# Side-chain replacements in a minibinder against a Clostridium HPt domain

Target, an HPt domain-containing protein from Clostridium (possibly one domain of it): MNDFHMKTVIEEMGIGAEDLVILYEEYFKEMEENILLMKELVEVENYQALQSVVHNIKGISINLFVKGVYDKAHELDILLKKNIVEESKLGVHEIARLYYIAREVIEKAFTKNPALE

Starting design, a 73-residue minibinder: SRIQRQLGAVQLLIRAYRRGSPVTPETIDRFLAHFEDHLVRIAPFLRTPEERRQHREGTREAARLRREVEAML

Here is the predicted structure of the unmutated complex.
Amino acid sequence: MNDFHMKTVIEEMGIGAEDLVILYEEYFKEMEENILLMKELVEVENYQALQSVVHNIKGISINLFVKGVYDKAHELDILLKKNIVEESKLGVHEIARLYYIAREVIEKAFTKNPALE
Amino acid sequence: SRIQRQLGAVQLLIRAYRRGSPVTPETIDRFLAHFEDHLVRIAPFLRTPEERRQHREGTREAARLRREVEAML
């Protein structure tokens, strides 16, 4: 479980809040496409393609400090690499749940601090 | 690592631009310029073979991305 702290992200990325808003907006778009794809892949039991999508989610999430999503995606990625697929439907659901919690937190952080220069 | 985060940020914006999002090449250039500046600033402080390897790889990727971004501008 990780908190989103916009001031820390600005310092670590070295980018102002306006540019970070742009970056996270594109993260949200990409993640929601990935979530829909994961749900389809689980339904058709394409676990090889699912592992690829989960691996991508893991990478983009840690890069943008979305650690809750990263941790869950990392956990599922490990299981899929071992061909342990019984928890895939629950894992996908949990990634989606944690993503929407994180999105709400991130959006509120930008609303509360609209112009940090 | 900050190299990985900044590289990932530029790549995300390039994908966004290519799928038709309203991300501009000028915005991508700002992110890439920031990444390039970071690579230059940290070079004297690399201590381990792994740090040097990551820096070399990051520098190579930055050069490739610079060519791509210049074609957008």

The site was mostly helical. On the target, Met13, Ile15, Ile22, Leu23, Tyr27 and Phe65 offered nonpolar surface, and Glu12, Asp19, Glu26 and Glu30 supplied negative charge. The binder met it with its first two helices and the loop between them.

All structures and effects on binding described here were computed, and none was measured. Each variant was built on the current lead, initially the starting design, and compared with it.

## 1. R5T

Binder Arg5, in the first helix, formed a salt bridge with target Glu12 and lay against Met13, Asn63 and Phe65. Introduced into this binder, R5T was predicted to be a neutral change, and the lead was kept.

Thr5 still touched target Met13 and Phe65, while binder Arg2 took up a salt bridge with Glu12. That substitute pairing may have offset the shorter, uncharged side chain.

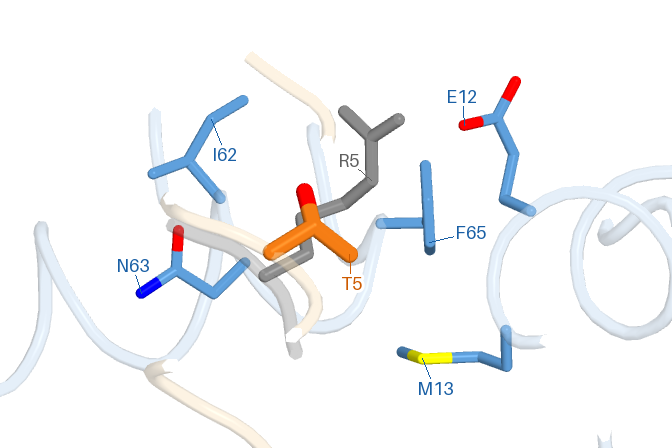
R5T near target Glu12, Met13, Asn63 and Phe65, with the old side chain gray, the new one orange and target residues blue. In every panel, a dashed line is a polar contact in that particular model; a bond that most other predictions lack is treated as absent in the text.

## 2. L12Q and A16G

In the binder's first helix, Leu12 rested on target Leu23, Glu26, Tyr27 and Glu30, and Ala16 on Glu26. The pair weakened predicted affinity and was dropped.

Gln12 hydrogen-bonded to the backbone of target Leu23 and still touched Tyr27, but Gly16 hardly reached Glu26. Binder Arg5 also lost its salt bridge. Reduced nonpolar contact and glycine's tendency to loosen a helix were both plausible causes.

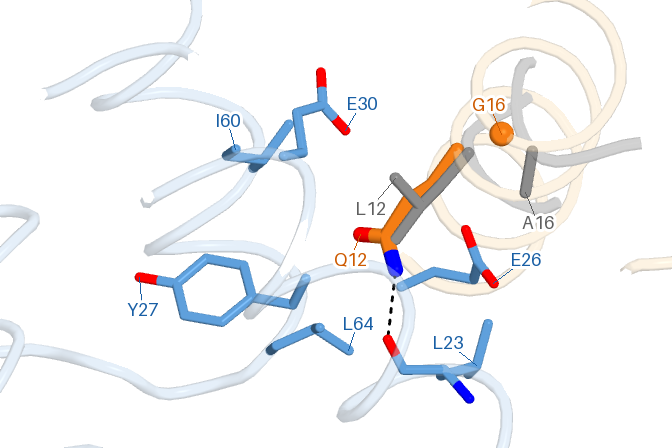
L12Q and A16G with target Leu23, Glu26, Tyr27 and Glu30.

## 3. R15Q

Binder Arg15, in the first helix, made a salt bridge with target Glu30. When R15Q was introduced into the current lead, modelled binding declined sharply, so arginine stayed.

Gln15 only grazed target Glu30, and binder Leu12 lost contact with target Leu23. Glutamine is shorter and uncharged, which suggested that the ion pair helped seat this part of the helix.

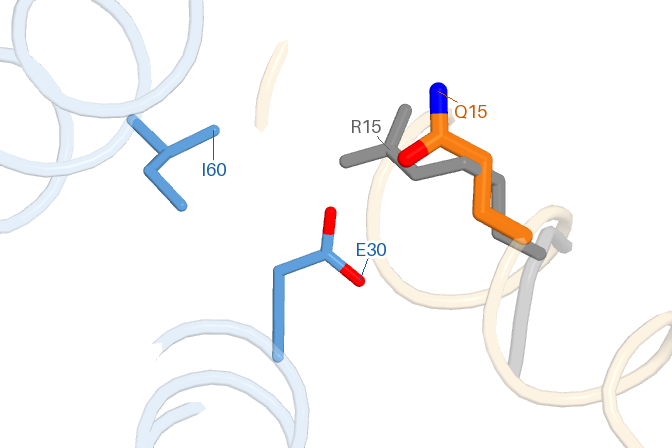
R15Q beside target Glu30 and Ile60.

## 4. R19Q and R30Y

Binder Arg19, late in the first helix, paired with target Glu26 and Glu30, while binder Arg30, in the second helix, paired with target Asp19. Together, the replacements were a major setback for predicted binding and were discarded.

The model could not place this variant reliably, so there were no new contacts to interpret. Removing positive charges that faced an acidic surface was a likely cause, though the share of each replacement was unknown.

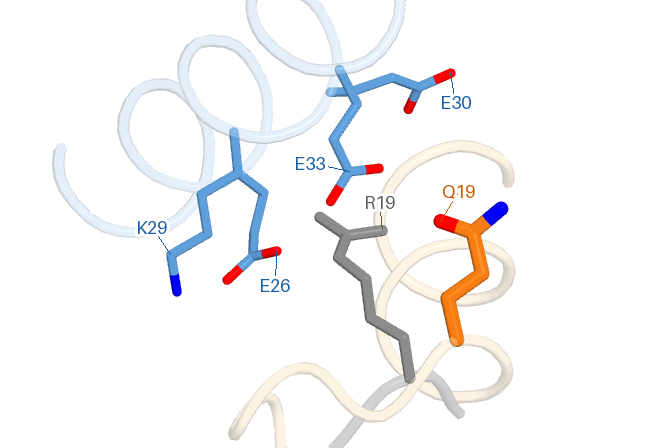
R19Q with target Glu26, Lys29, Glu30 and Glu33.

## 5. A9W and V23T

Binder Ala9, in the first helix, touched target Leu23, and binder Val23, in the loop, touched target Glu26. This pair left computed affinity essentially as it was and was not adopted.

Trp9 reached target Met13, Leu23 and Asn63, hydrogen-bonding to the Asn63 backbone, and Thr23 hydrogen-bonded to Glu26. However, binder Arg5 and Gln6 lost their contacts with target Met13. The gains and losses may have cancelled.

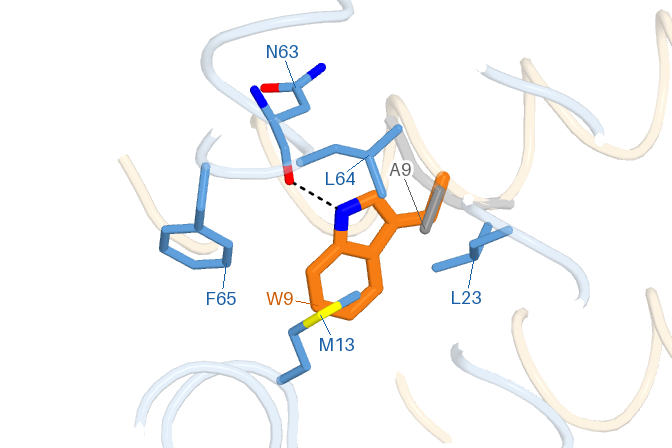
A9W among target Met13, Leu23, Asn63, Leu64 and Phe65.

## 6. L13F and R19K

Binder Leu13, in the first helix, lay against target Leu23 and Glu26, and binder Arg19 bridged Glu26 and Glu30. With both replacements in the lead, predicted binding fell steeply, and neither was kept.

Phe13 added contact with target Ile22, but Lys19 paired with Glu33 instead of the original glutamates. Binder Leu12 also left target Leu23. Lysine lacks the broad guanidinium group that lets arginine span neighboring carboxylates, although the bulkier ring at position 13 could also have been responsible.

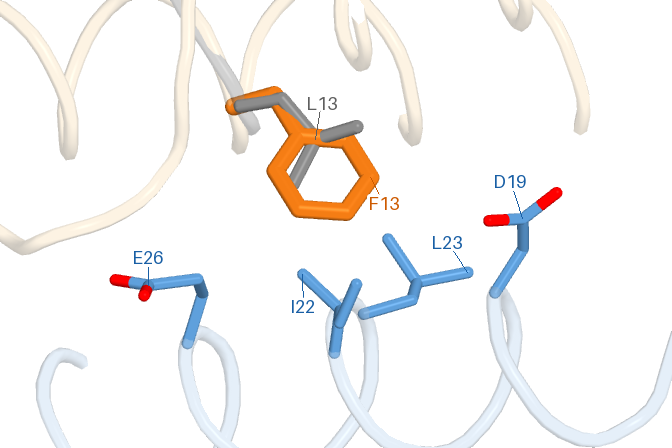
L13F beside target Asp19, Ile22, Leu23 and Glu26.

## 7. S21L and V23M

In the binder's loop, Ser21 hydrogen-bonded to target Glu26, and Val23 rested against the same residue. These replacements were a large setback for modelled binding, and the lead was unchanged.

Met23 maintained contact with target Glu26, whereas Leu21 merely brushed Glu26 and Lys29. Farther away, binder Arg5 lost its salt bridge and binder Leu12 separated from target Leu23. Losing the hydroxyl beside a carboxylate may have mattered, as may crowding from the larger side chains.

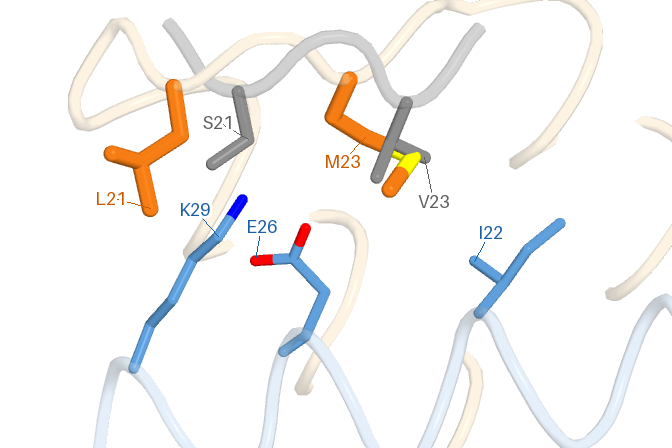
S21L and V23M near target Ile22, Glu26 and Lys29.

## 8. L12F and F31Q

Binder Leu12 sat against target Leu23, Glu26, Tyr27 and Glu30, and binder Phe31, in the second helix, covered target Ile15, Asp19 and Leu23. The combination greatly weakened predicted affinity and was set aside.

No dependable binding geometry emerged. Both replacements altered the nonpolar cover over target Leu23, one adding bulk and the other polarity, so either could have disrupted the fit.

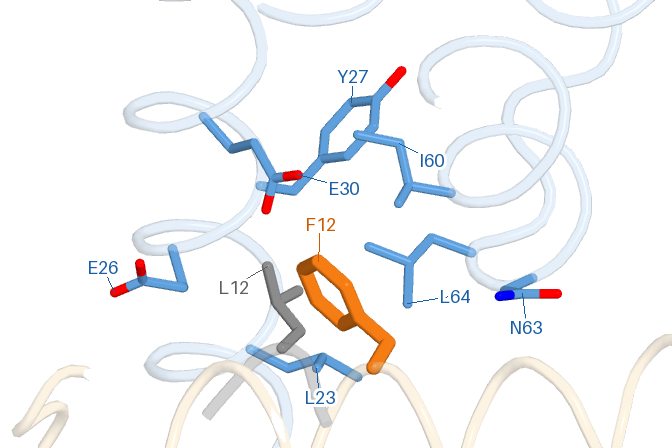
L12F with target Leu23, Glu26, Tyr27, Glu30 and Ile60.

## 9. R15K

This variant returned to binder Arg15 and its salt bridge with target Glu30. When R15K was introduced, computed binding declined, and arginine was retained.

Lys15 preserved the salt bridge, but binder Leu12 again lost target Leu23. The drop was smaller than with glutamine, suggesting that positive charge supplied part of the benefit and arginine's reach or hydrogen-bonding geometry supplied more.

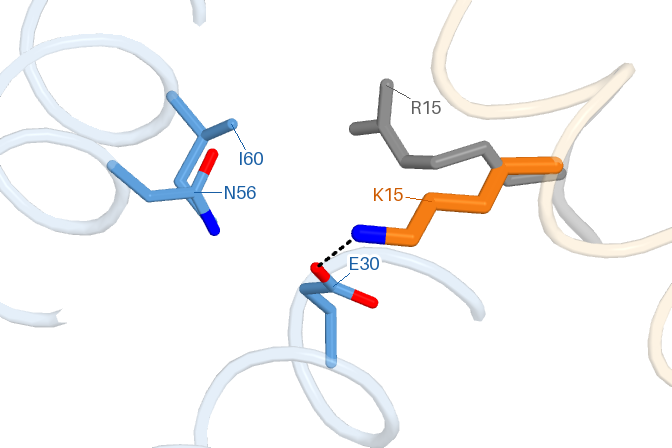
R15K beside target Glu30, Asn56 and Ile60.

## 10. R19Y and R30A

Binder Arg19 paired with target Glu26 and Glu30, and binder Arg30 with target Asp19. Introduced together, R19Y and R30A were a severe setback for predicted binding and were not carried forward.

Neither new residue held a stable contact with the target. Binder Arg5 lost its salt bridge, and binder Leu12 and Val23 each lost a packing contact. As in variant 4, the result pointed to a need for positive charge at one or both positions.

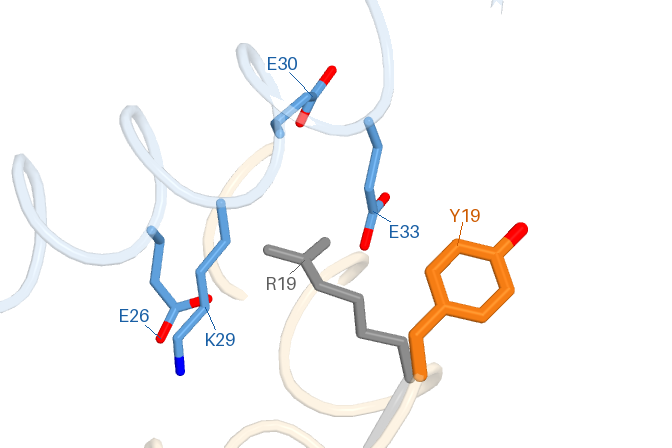
R19Y with target Glu26, Lys29, Glu30 and Glu33.

## 11. R5I and L13R

Binder Arg5 contacted target Glu12, Met13, Asn63 and Phe65, while binder Leu13 contacted target Leu23 and Glu26. The pair sharply weakened modelled affinity and was dropped.

The variant's position on the target was too uncertain to assign contacts. Because threonine had been tolerated at position 5, a charge forced against target Leu23 by L13R was a reasonable suspect, but isoleucine was never tested alone.

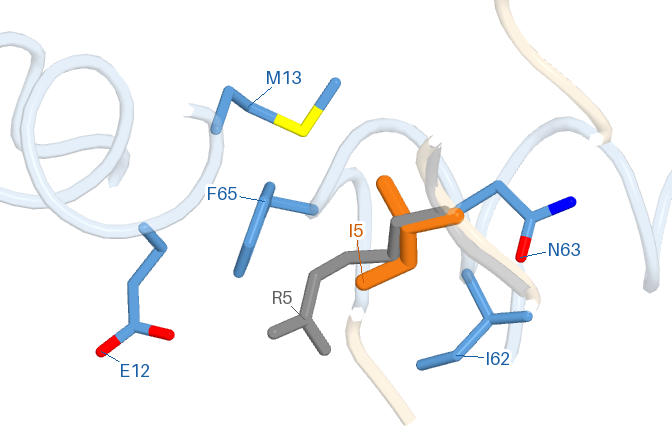
R5I, overlaid on the lead's pose, near target Glu12, Met13, Asn63 and Phe65.

## 12. L12F and T27N

Binder Leu12 touched target Leu23, Glu26, Tyr27 and Glu30, and binder Thr27, in the second helix, touched target Ile22. With these replacements, predicted binding declined steeply, so the lead stood.

Phe12 kept leucine's partners and added target Ile60, and Asn27 still met Ile22. Binder Arg5 lost target Met13, but the contacts did not explain so large a drop. Both variants containing L12F had fared badly, each with a second replacement that could have been the cause.

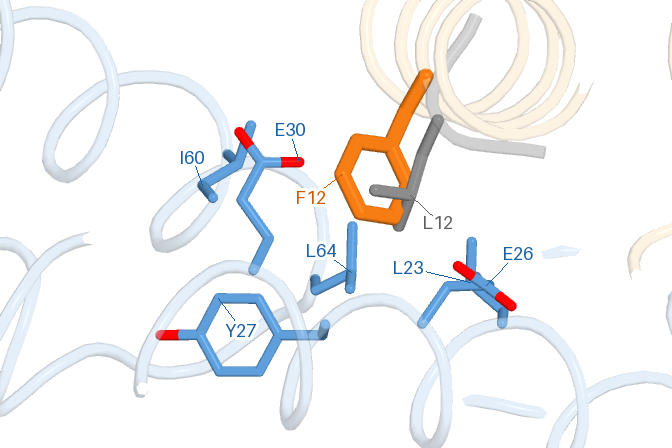
L12F among target Leu23, Glu26, Tyr27, Glu30, Ile60 and Leu64.

## 13. R5T and R30L

Binder Arg5 formed a salt bridge with target Glu12, and binder Arg30 formed one with target Asp19. This combination was a setback for computed binding and was not kept.

Thr5 touched target Met13 and Phe65 as in variant 1, and Leu30 lay against Asp19 without an ion pair. Since R5T alone had been neutral, R30L probably accounted for the decline, by putting a hydrocarbon where a carboxylate had enjoyed a charged partner.

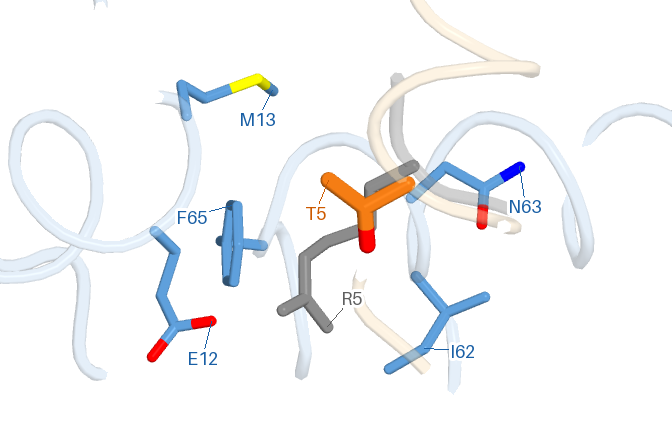
R5T with target Glu12, Met13, Ile62, Asn63 and Phe65.

## 14. Q6R

Binder Gln6, in the first helix, hydrogen-bonded to the backbone of target Met13. Q6R improved predicted affinity, and this variant became the current lead.

Arg6 hydrogen-bonded to the backbones of target Glu11, Glu12 and Met13 and also lay against Met13, although binder His34 lost its hydrogen bond to target Gly14. A target helix ends here, and exposed carbonyls at a helix's C-terminus generally suit a positively charged donor, which probably explained the gain.

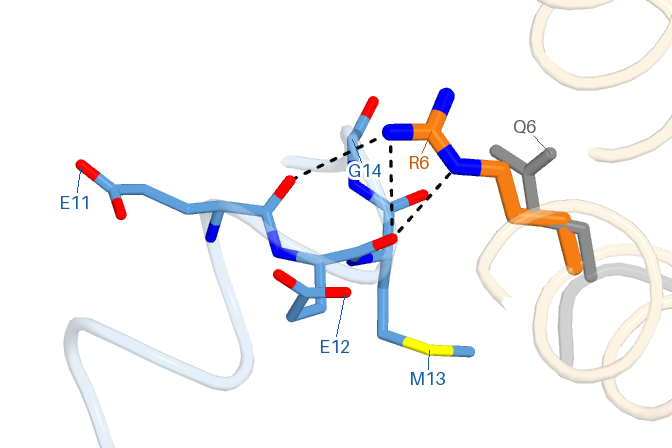
Q6R beside target Glu11, Glu12, Met13 and Gly14.

## 15. R67A

Binder Arg67, in the third helix, had no persistent contact with the target. When R67A was introduced into the current lead, modelled binding held steady, and the replacement was not adopted.

Ala67 made no lasting contact either. Charge away from the interface appeared to matter little, at least at this position.

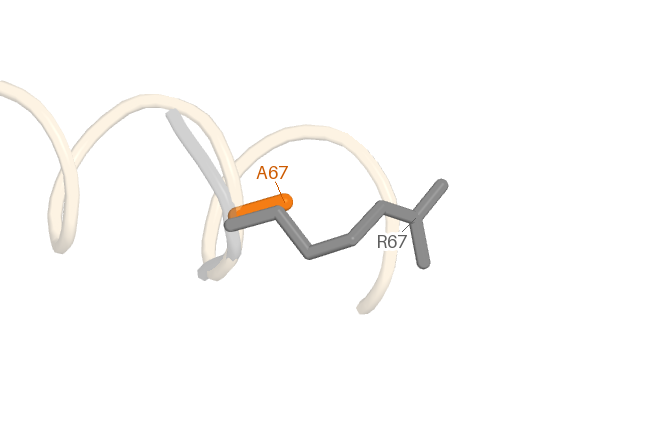
R67A, with no target residue near enough to be drawn.

## 16. R5Y

In the current lead, binder Arg5 hydrogen-bonded to the backbone of target Ile62 and touched Asn63 and Phe65. R5Y was a large setback for predicted binding and was discarded.

Tyr5 lay against the same target residues without the hydrogen bond. Binder Arg6 lost target Glu11, Leu12 lost target Leu23, and Thr27 lost target Ile22, although binder His34 regained target Gly14. Given that threonine had been tolerated, the rigid ring's bulk seemed a likelier cause than the missing charge.

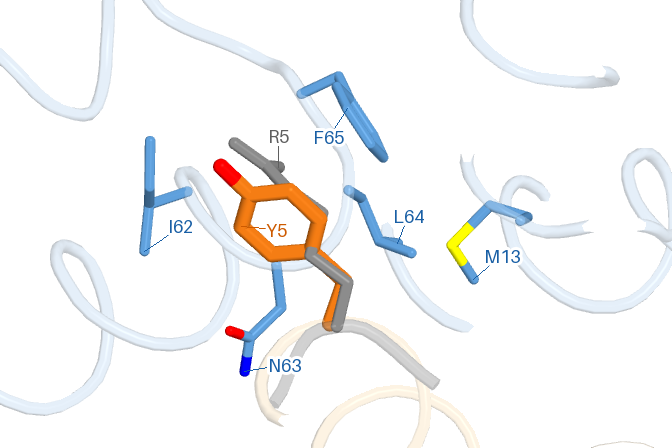
R5Y near target Met13, Ile62, Asn63, Leu64 and Phe65.

## 17. R2I and H34A

Binder Arg2, early in the first helix, touched target Glu12 and formed a salt bridge with it, while binder His34, in the second helix, touched target Ile15. The pair improved computed affinity and was carried forward as the current lead.

Ile2 still rested on target Glu12, and Ala34 on Ile15. The salt bridge was gone, and binder Arg6, Leu12 and Leu13 each lost a contact, so the contacts did not explain the gain. Alanine may have fitted more easily beside the target's loop or stabilized the binder's helix.

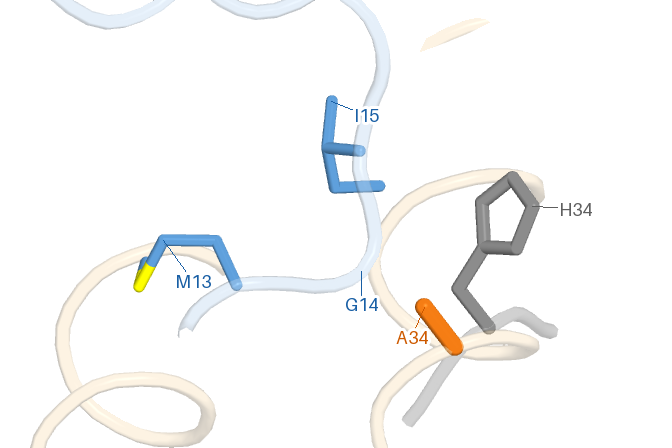
H34A beside target Met13, Gly14 and Ile15.

## 18. I2R and R6Q

Binder Ile2 touched target Glu12, and binder Arg6 hydrogen-bonded to the backbones of target Glu12 and Met13. When both were returned to their starting residues, predicted binding held about steady, and the lead was kept.

Arg2 hydrogen-bonded to the backbones of target Glu11 and Glu12, Gln6 engaged Met13, and binder Arg5 regained its salt bridge. Arginine at position 2 may thus have stood in for arginine at position 6. This variant differed from the starting design only by H34A, which suggested that Ala34 could deliver much of the overall gain.

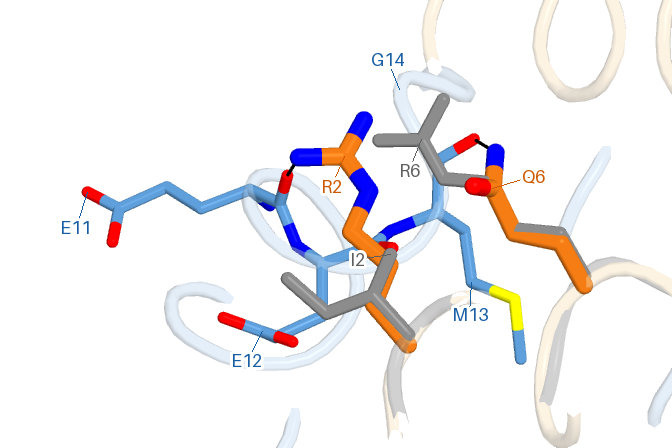
R6Q and I2R with target Glu11, Glu12, Met13 and Gly14.

## The best design and what the target favored

The best design was variant 17, carrying R2I, Q6R and H34A. Its predicted binding was far better than that of the starting design, and its interface was modelled with confidence.

Final sequence: SIIQRRLGAVQLLIRAYRRGSPVTPETIDRFLAAFEDHLVRIAPFLRTPEERRQHREGTREAARLRREVEAML

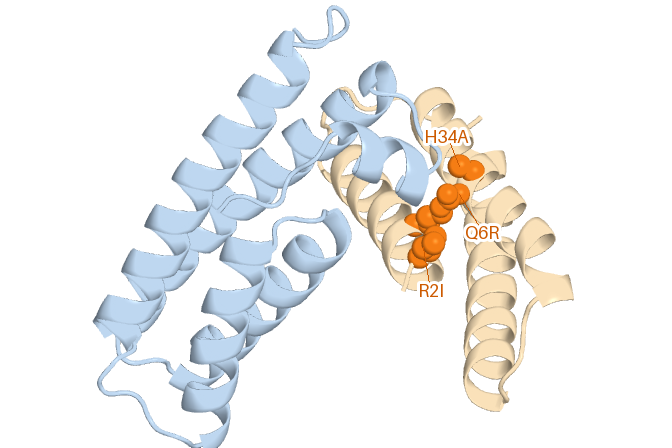
The final complex, with the target pale blue, the binder pale orange and side chains that differ from the start as orange spheres.

The predictions favored arginines facing the target's acidic residues: binder Arg15 at Glu30, Arg19 at Glu26 and Glu30, and Arg30 at Asp19. The evidence was clearest at position 15, where even lysine fell short. Positions 19 and 30 were changed only in combinations, all of them unfavorable.

Around target Leu23, the favored binder residues were nonpolar: Ala9, Leu12, Leu13 and Phe31. Nearby, binder Ala16 and the loop's Ser21 and Val23 met target Glu26, and binder Thr27 met target Ile22. Paired replacements that made positions 12, 13 or 31 polar, or enlarged 12, 13 or the loop residues, all lowered predicted binding, whereas Trp9 with Thr23 was tolerated.

Near target Glu12 to Ile15, the predictions favored a small alanine at binder position 34 and an arginine, at position 6 or possibly 2, able to reach the backbone at the end of the target's helix. Binder position 5 accepted arginine or threonine, while tyrosine there was a choice to avoid. Added bulk and extra contacts did not by themselves improve predicted binding.